# Editing a nanobody against a fungal Trm112 protein

An arginine sits just after the N-terminus of our target, a Trm112p-domain-containing protein from Agaricomycetes, bringing a positive charge to a site lined with leucines, isoleucines and phenylalanines. The binder is a 115-residue nanobody. Every structure here is computed, and so is every verdict on whether binding rises, falls or stays level; nothing is measured.

The target: MVRLITHNILACHAKGCTSNNFPLQFQDVSIELREAEFNADFLRGFLPRLEWPALVGAARQLGDTSLPEEQPEMIDDEFLQKLHHVLLEIHVEEGAMVCPNCKHVYPISNGIPNMLLAEHEIG

The starting nanobody: QVQLVESGGGLVQAGGSLRLSCAASGFTLSFADTYWYRQAPGKEREWVAAIFFPGYPTEYADSVKGRFTISRDNAKNTVYLQMNSLKPEDTAVYYCYVLYDRSYWGQGTQVTVSA

Here is the predicted structure of the unmutated complex.
Amino acid sequence: MVRLITHNILACHAKGCTSNNFPLQFQDVSIELREAEFNADFLRGFLPRLEWPALVGAARQLGDTSLPEEQPEMIDDEFLQKLHHVLLEIHVEEGAMVCPNCKHVYPISNGIPNMLLAEHEIG
Amino acid sequence: QVQLVESGGGLVQAGGSLRLSCAASGFTLSFADTYWYRQAPGKEREWVAAIFFPGYPTEYADSVKGRFTISRDNAKNTVYLQMNSLKPEDTAVYYCYVLYDRSYWGQGTQVTVSA
Repeated sequence: MVRLITHNILACHAKGCTSNNFPLQFQDVSIELREAEFNADFLRGFLPRLEWPALVGAARQLGDTSLPEEQPEMIDDEFLQKLHHVLLEIHVEEGAMVCPNCKHVYPISNGIPNMLLAEHEIG
Repeated sequence: QVQLVESGGGLVQAGGSLRLSCAASGFTLSFADTYWYRQAPGKEREWVAAIFFPGYPTEYADSVKGRFTISRDNAKNTVYLQMNSLKPEDTAVYYCYVLYDRSYWGQGTQVTVSA
């Protein structure tokens, strides 16, 4: 299912699309909130892998403004709870992700993005 | 290069069991969402099971819930589908699908369940 933890690593891979291809932009999406098991140790370990500006931007596109604009240096449980909700509990069920560079459209249906490219579209 | 290789398919009688494997190279599966899909002849691919980043429960299609179990072995960078109490309607090509920096599909492995 598309979650912001997954979105934070997805880039466009269409042929010839080699810059400004991340993050993908949501278009006409519907979301579902679903509880996930909280794991503080996982979240602390995953923080260094996050593209923070992309995460905050995507969250705002989906209507969540709880994360600070800059990644905090002090990590407490209150912050980790907000991060958990944003990364793992917002599910994009329908709509699309669109490359900001080449405008290629990756449809989302039943929470699954269609990231398939024909062989001639793979760069 | 990222590659996914499914194995473990075969012919089995109804009520039997098989374990499918999806071995990955070129990235670490524990940082990806991994799905099993299946496609019966003349039908569209359908979702079967999913295993996610740590901290999230595994999920199953209603048709396999209680019979199939998805798991991951991080040391072997492999995801498994344990299929128990197999039925003829479980006959299909089973595909590993990984969503990481892009989507990846394996080549598929045939499962045939005879009456």

Numbering runs sequentially along each chain, with no antibody scheme. In the starting model, the binder's Asp33 pairs with that arginine, Arg3. The binder's Phe31, Phe53 and Pro54 meet a helical patch formed by the target's Ile5, Phe42 and Phe46, while CDR3 lies along the target's Ile9 to His13 and Pro113 to Met115. Each variant edits the baseline, meaning the best nanobody so far.

1. Relative to the baseline, Y35N/R102L weakens the predicted association. Tyr35 in CDR1 hydrogen-bonds to the backbone of the target's Met1 and leans on its Ile112, while Arg102 in CDR3 rests against the target's His13. Asparagine may be too short to do the tyrosine's job, but the variant has no reliable pose, and either edit could be responsible.

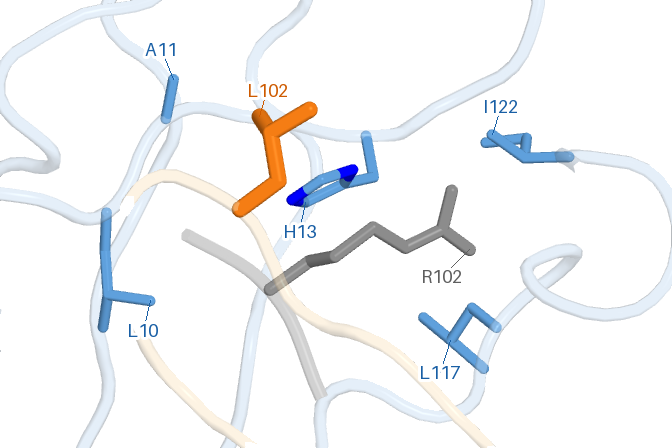
R102L near the target's Leu10, Ala11 and His13, with the old side chain gray, the new one orange and target residues blue. Only one of the repeated predictions is pictured each time, with dashes for its possible hydrogen bonds; the text follows the consensus of the predictions, so the two can differ.

2. From what the model says, P54E likely has little effect on binding. Like the proline, this CDR2 glutamate touches the target's Phe42, and it adds a salt bridge to Arg3. However, the pose shifts and the binder's Asp33 loses its own bridge to that arginine. One ion pair seems to replace another, and the baseline stays.

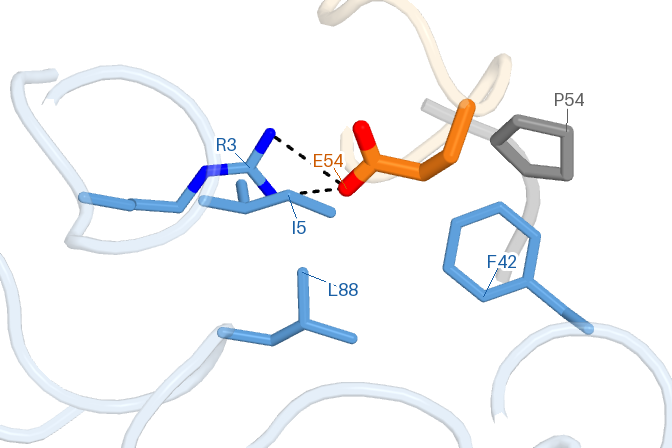
P54E beside the target's Arg3, Ile5 and Phe42.

3. With D33L in place, the binder's hold is predicted to loosen. Asp33 in CDR1 forms a salt bridge with the target's Arg3 and a hydrogen bond with its Thr6. No dependable pose emerges, but leucine can make neither interaction, so it probably leaves those polar groups poorly partnered.

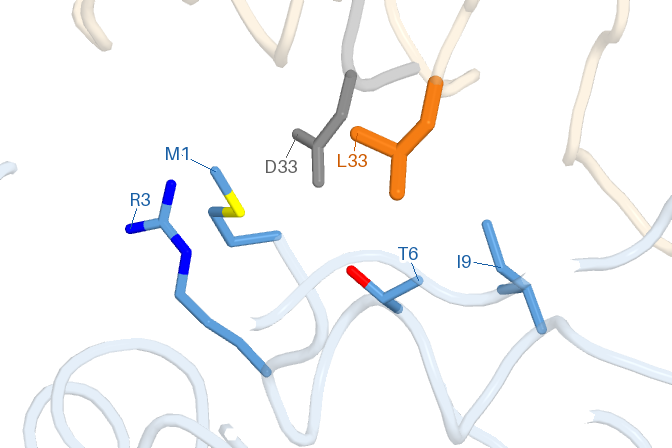
D33L with the target's Met1, Arg3 and Thr6.

4. Compared with the baseline, F53M strengthens the modelled association. Methionine keeps this CDR2 position's contacts with the target's Ile5, Phe42 and Phe46, and its backbone gains a hydrogen bond to Arg3. A flexible chain may settle into the patch better than a rigid ring. Elsewhere, the binder's Leu99 reaches the target's Met115, while a few contacts lapse, including the binder's Tyr35 hydrogen bond. F53M joins the baseline.

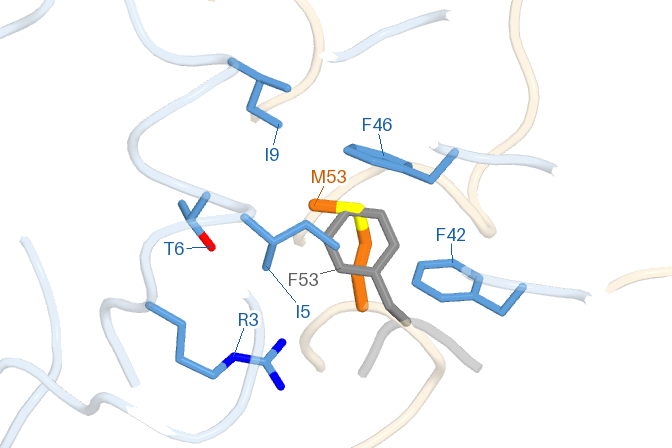
F53M among the target's Arg3, Ile5, Phe42 and Phe46.

5. According to the model, P54M/E59L likely diminishes binding sharply. In CDR2, Pro54 sits against the target's Phe42, and Glu59 now only grazes its Met1, although it paired with its Arg34 at the start. The variant cannot be placed with confidence, so extra bulk at 54 and lost charge at 59 both remain suspects.

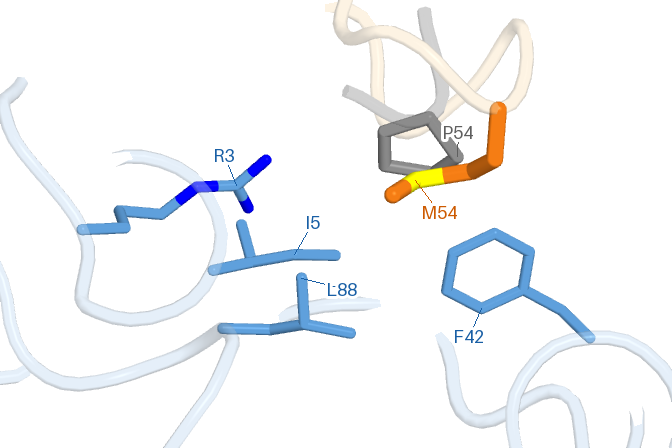
P54M near the target's Ile5, Phe42 and Leu88.

6. Once L99D is present, the predicted hold loosens greatly. Leu99 in CDR3 nestles against the target's Leu10 and Met115. The model finds no convincing arrangement for the variant, plausibly because a carboxylate would have to shed water beside greasy side chains that offer nothing in return.

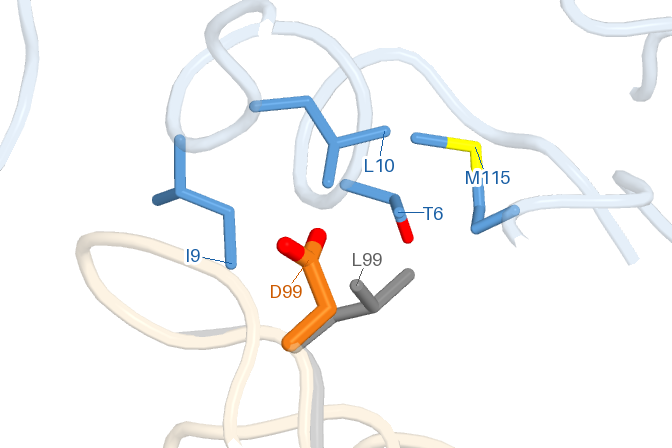
L99D laid onto the earlier design's pose, by the target's Thr6, Leu10 and Met115.

7. Relative to the baseline, D101S leaves the computed association about the same. Asp101 in CDR3 only brushes the target's Ile9 and His13. Serine makes a backbone-to-backbone hydrogen bond with that Ile9, while the binder's Arg102 slips off the histidine. The acidic side chain appears dispensable, but the edit is not carried forward.

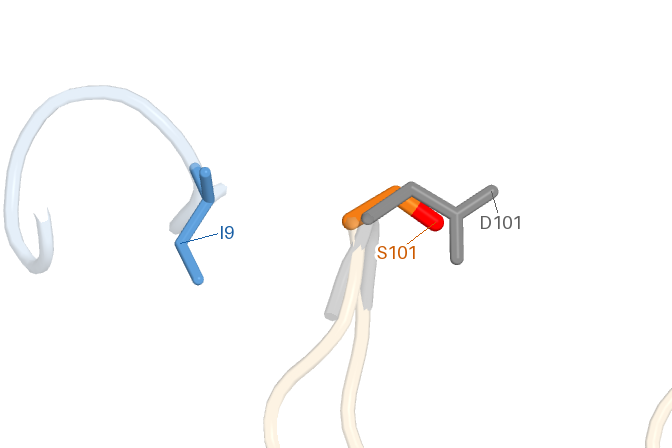
D101S next to the target's Ile9.

8. By the model's account, P54W likely reduces binding. Tryptophan might seem a natural partner for the target's Phe42, which the proline touches, yet no trustworthy pose results. The large ring may simply not fit at this point in CDR2.

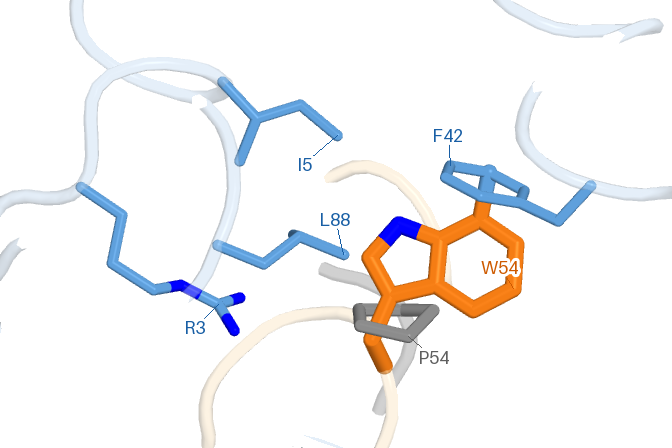
P54W with the target's Arg3, Phe42 and Leu88.

9. Given Y35R/Y97F, the binder's hold is expected to loosen severely. Tyr35 lies against the target's Ile112 and Pro113, and Tyr97 in CDR3 against its Met115. Putting a charge on that nonpolar loop looks more disruptive than removing a hydroxyl, but without a reliable pose or separate edits this is only an inference.

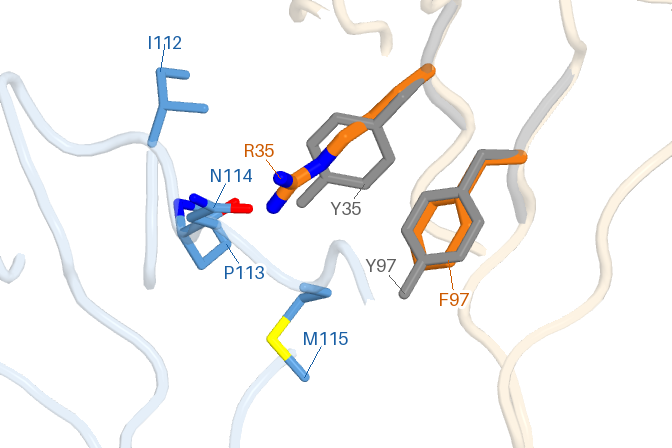
Y35R/Y97F laid onto the earlier design's pose, along the target's Ile112, Pro113 and Met115.

10. Against the baseline, F52A/D101S weakens the predicted association. Phe52 in CDR2 covers the target's Met1 and Ile112, whereas alanine just skims its Arg3, and the binder's Met53 loses its backbone hydrogen bond. Ser101 makes only glancing contacts. Since D101S alone is neutral, the missing ring is the likely cause.

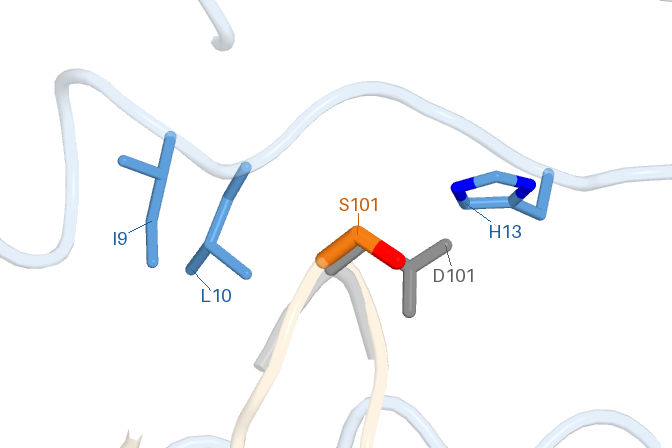
D101S near the target's Ile9, Leu10 and His13, with the old binder laid onto the new pose.

11. From what the model says, F31T/Y100K likely diminishes binding. Phe31 in CDR1 spreads across the target's Phe42, Phe46 and Arg49, and Tyr100 in CDR3 hydrogen-bonds to the same arginine. Threonine offers less surface, and lysine could be repelled by the arginine. The variant's placement is uncertain, so either explanation may apply.

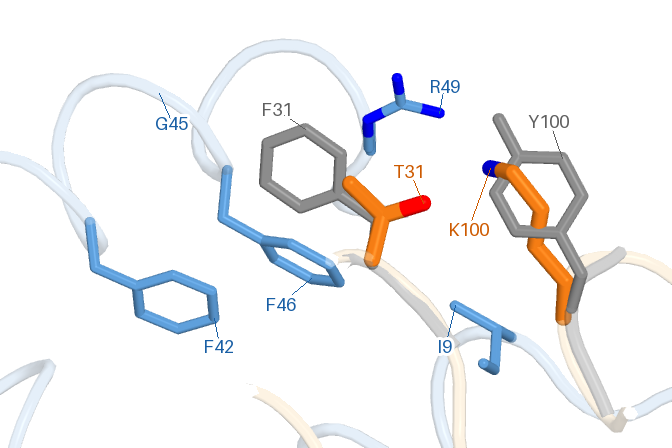
F31T/Y100K laid onto the earlier design's pose, facing the target's Phe42, Phe46 and Arg49.

12. With P54G, the modelled hold stays about level. Glycine gives up most of the proline's contact with the target's Phe42, but the binder's Phe52 now meets the target's Arg3, and the binder's Tyr56 meets the target's His91. Those gains may offset the loss. The baseline is unchanged.

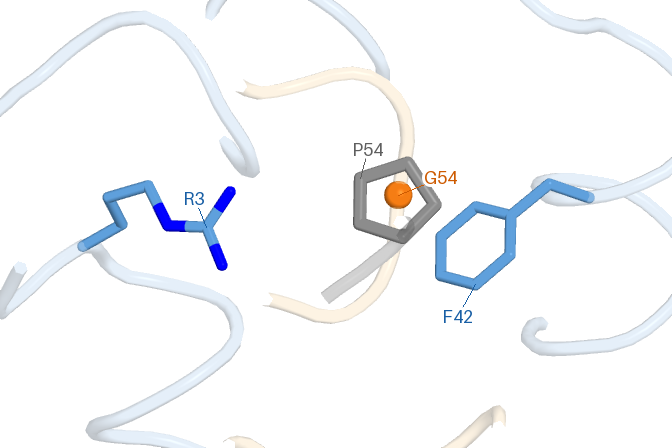
P54G beside the target's Arg3 and Phe42.

13. Relative to the baseline, F31Y/L99I does not appreciably alter the predicted association. Tyrosine preserves the ring's contacts with the target's Phe42, Phe46 and Arg49. Isoleucine keeps the target's Leu10 and trades its Met115 for Thr6. Both swaps conserve size and general character, which probably explains the tolerance. Neither is kept.

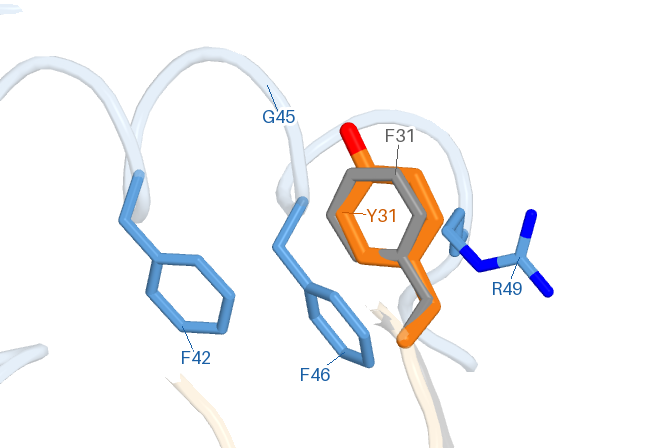
F31Y against the target's Phe42, Gly45, Phe46 and Arg49.

14. The model suggests that Y100D/S103P likely enhances binding. Position 100 loses its hydrogen bond to the target's Arg49, and the aspartate only brushes Ile9 and Leu10. Where Ser103 scarcely reached the target's His13, proline sits against both His13 and Met115. The binder's Asp101 also regains a backbone hydrogen bond with the target's Ala11, though its Tyr97 leaves that methionine. Proline may steady CDR3, but the credit belongs to the pair, and both enter the baseline.

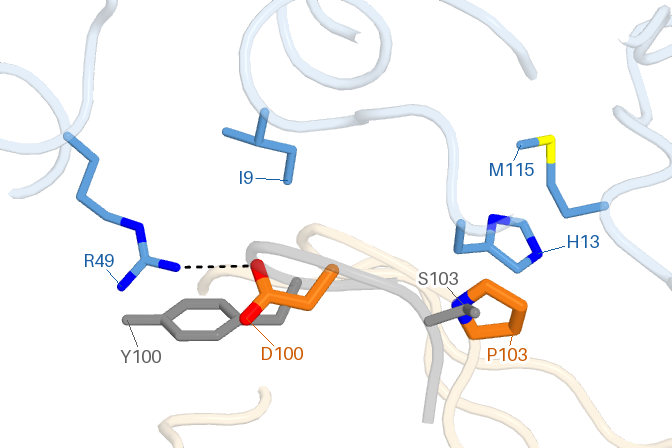
Y100D/S103P with the target's Ile9, His13, Arg49 and Met115.

15. Provided M53G is present, the predicted hold loosens drastically. Glycine removes the side chain lying between the target's Ile5, Phe42 and Phe46, and no credible pose remains. Phenylalanine and methionine both occupy this patch, so hydrophobic filling seems to be what it needs.

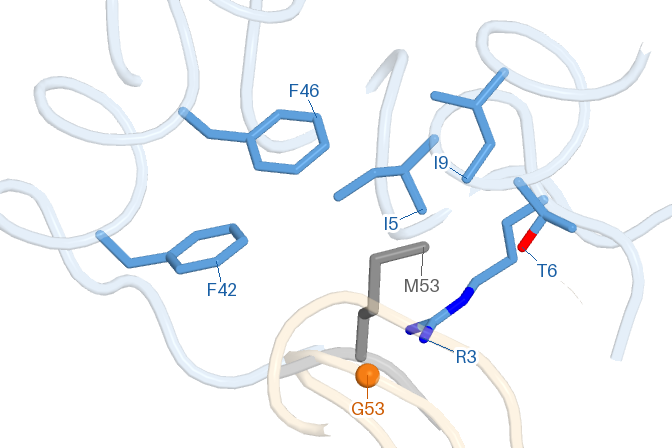
M53G amid the target's Ile5, Phe42 and Phe46.

16. Compared with the baseline, S30V/R102Q leaves the modelled association much as it is. Valine in CDR1 makes fuller contact with the target's Phe42 than serine does, while glutamine keeps little of the arginine's contact with the target's His13. The binder's Pro103 also parts from the target's Met115. Gains and losses may cancel, and the baseline stands.

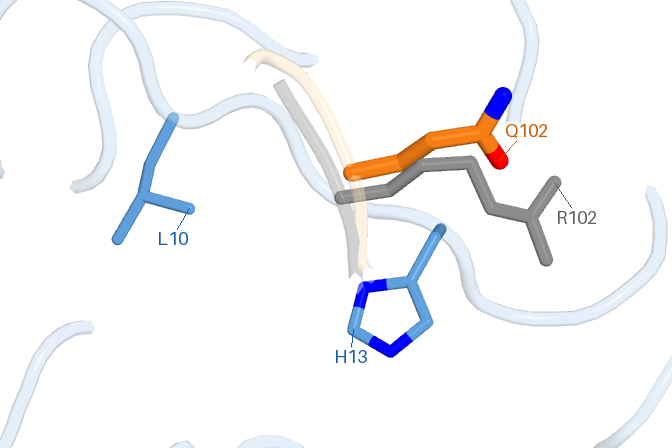
R102Q near the target's Leu10 and His13.

17. From what the model says, P54G/P57E likely improves binding. Pro57 in CDR2 hardly reaches the target's Met1 and Arg3, but glutamate forms a salt bridge with that arginine, and the binder's Glu59 pairs again with the target's Arg34. Gly54 makes only light contacts, and the binder's Tyr56 lets go of the target's Ala36 and Glu37. P54G alone was neutral on an earlier baseline, which points to the new acid, though replacing both prolines may help the loop adjust. Both edits are carried forward.

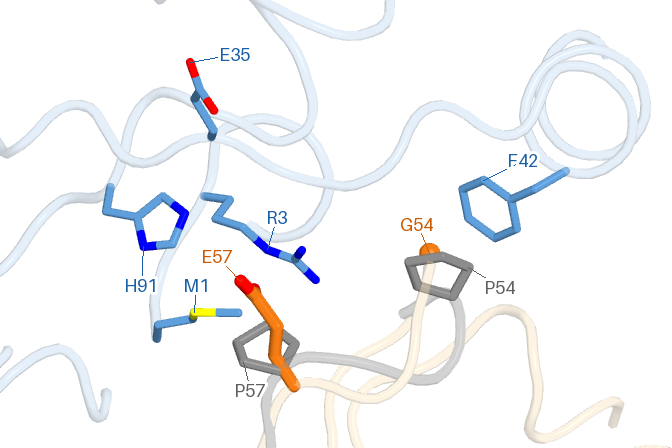
P54G/P57E near the target's Met1, Arg3 and Phe42.

18. With F31S/P103W, the binder's hold is expected to loosen greatly. Serine exchanges broad contact with the target's Phe42, Gly45, Phe46 and Arg49 for a backbone hydrogen bond to the arginine. Tryptophan abandons the target's His13 and Met115 for its Leu117, and the binder's Trp105 loses the target's Leu116. Both ends of the interface are disturbed, so neither edit can be singled out.

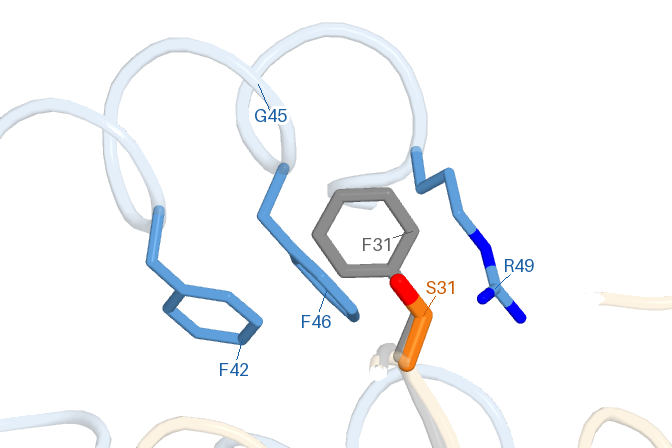
F31S facing the target's Phe42, Gly45, Phe46 and Arg49.

19. Relative to the baseline, S30F/F52I weakens the predicted association by a wide margin. Phe30 leans on the target's Phe42, which serine only grazes. Ile52 keeps the old ring's contact with the target's Met1 and adds its Arg3. These contacts do not explain the drop, although this is another setback that includes replacing the binder's Phe52.

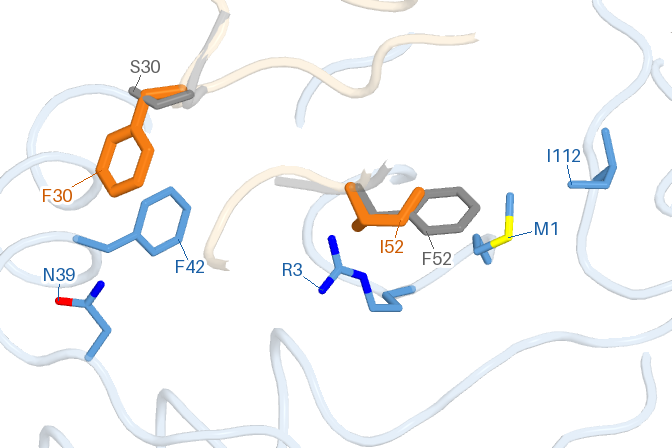
S30F/F52I with the target's Met1, Arg3, Phe42 and Ile112.

The best design overall is variant 17, which carries F53M/P54G/P57E/Y100D/S103P. It has a confidently modelled interface and is predicted to bind far better than the starting nanobody.

Its sequence: QVQLVESGGGLVQAGGSLRLSCAASGFTLSFADTYWYRQAPGKEREWVAAIFMGGYETEYADSVKGRFTISRDNAKNTVYLQMNSLKPEDTAVYYCYVLDDRPYWGQGTQVTVSA

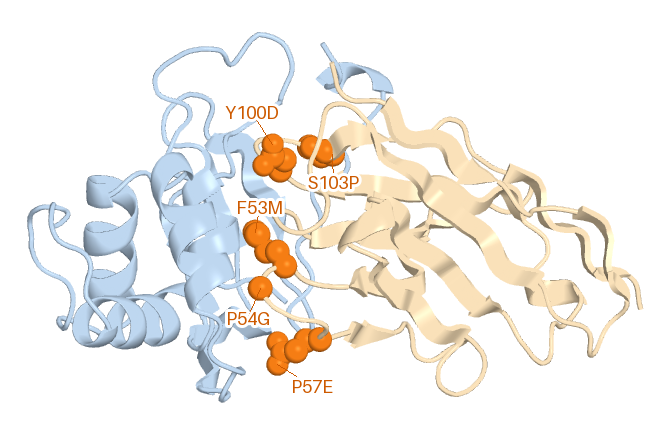
The final complex, with the target pale blue, the binder pale orange and side chains that differ from the start as orange spheres.

So what does this target want? The predictions favor acidic partners for its arginines: the binder's Asp33 and Glu57 at Arg3, and Glu59 at Arg34. For the helical patch around the target's Phe42 and Phe46, they favor a hydrophobic residue at binder position 53, with methionine ahead of phenylalanine, and probably an aromatic ring at 31. Glycine or proline suits position 54.

The models also favor keeping the binder's Phe52 by the target's Met1 and, less certainly, its Tyr35 by the target's Ile112. In CDR3, they prefer leucine or isoleucine at 99 against the target's Leu10, and Asp100 together with Pro103, the proline resting on the target's His13 and Met115. The side chains at 101 and 102 seem more forgiving. The edits to avoid, by these predictions, are those that make 33 nonpolar, put an acid at 99, strip the side chain from 52 or 53, or place a bulky hydrophobic residue at 54.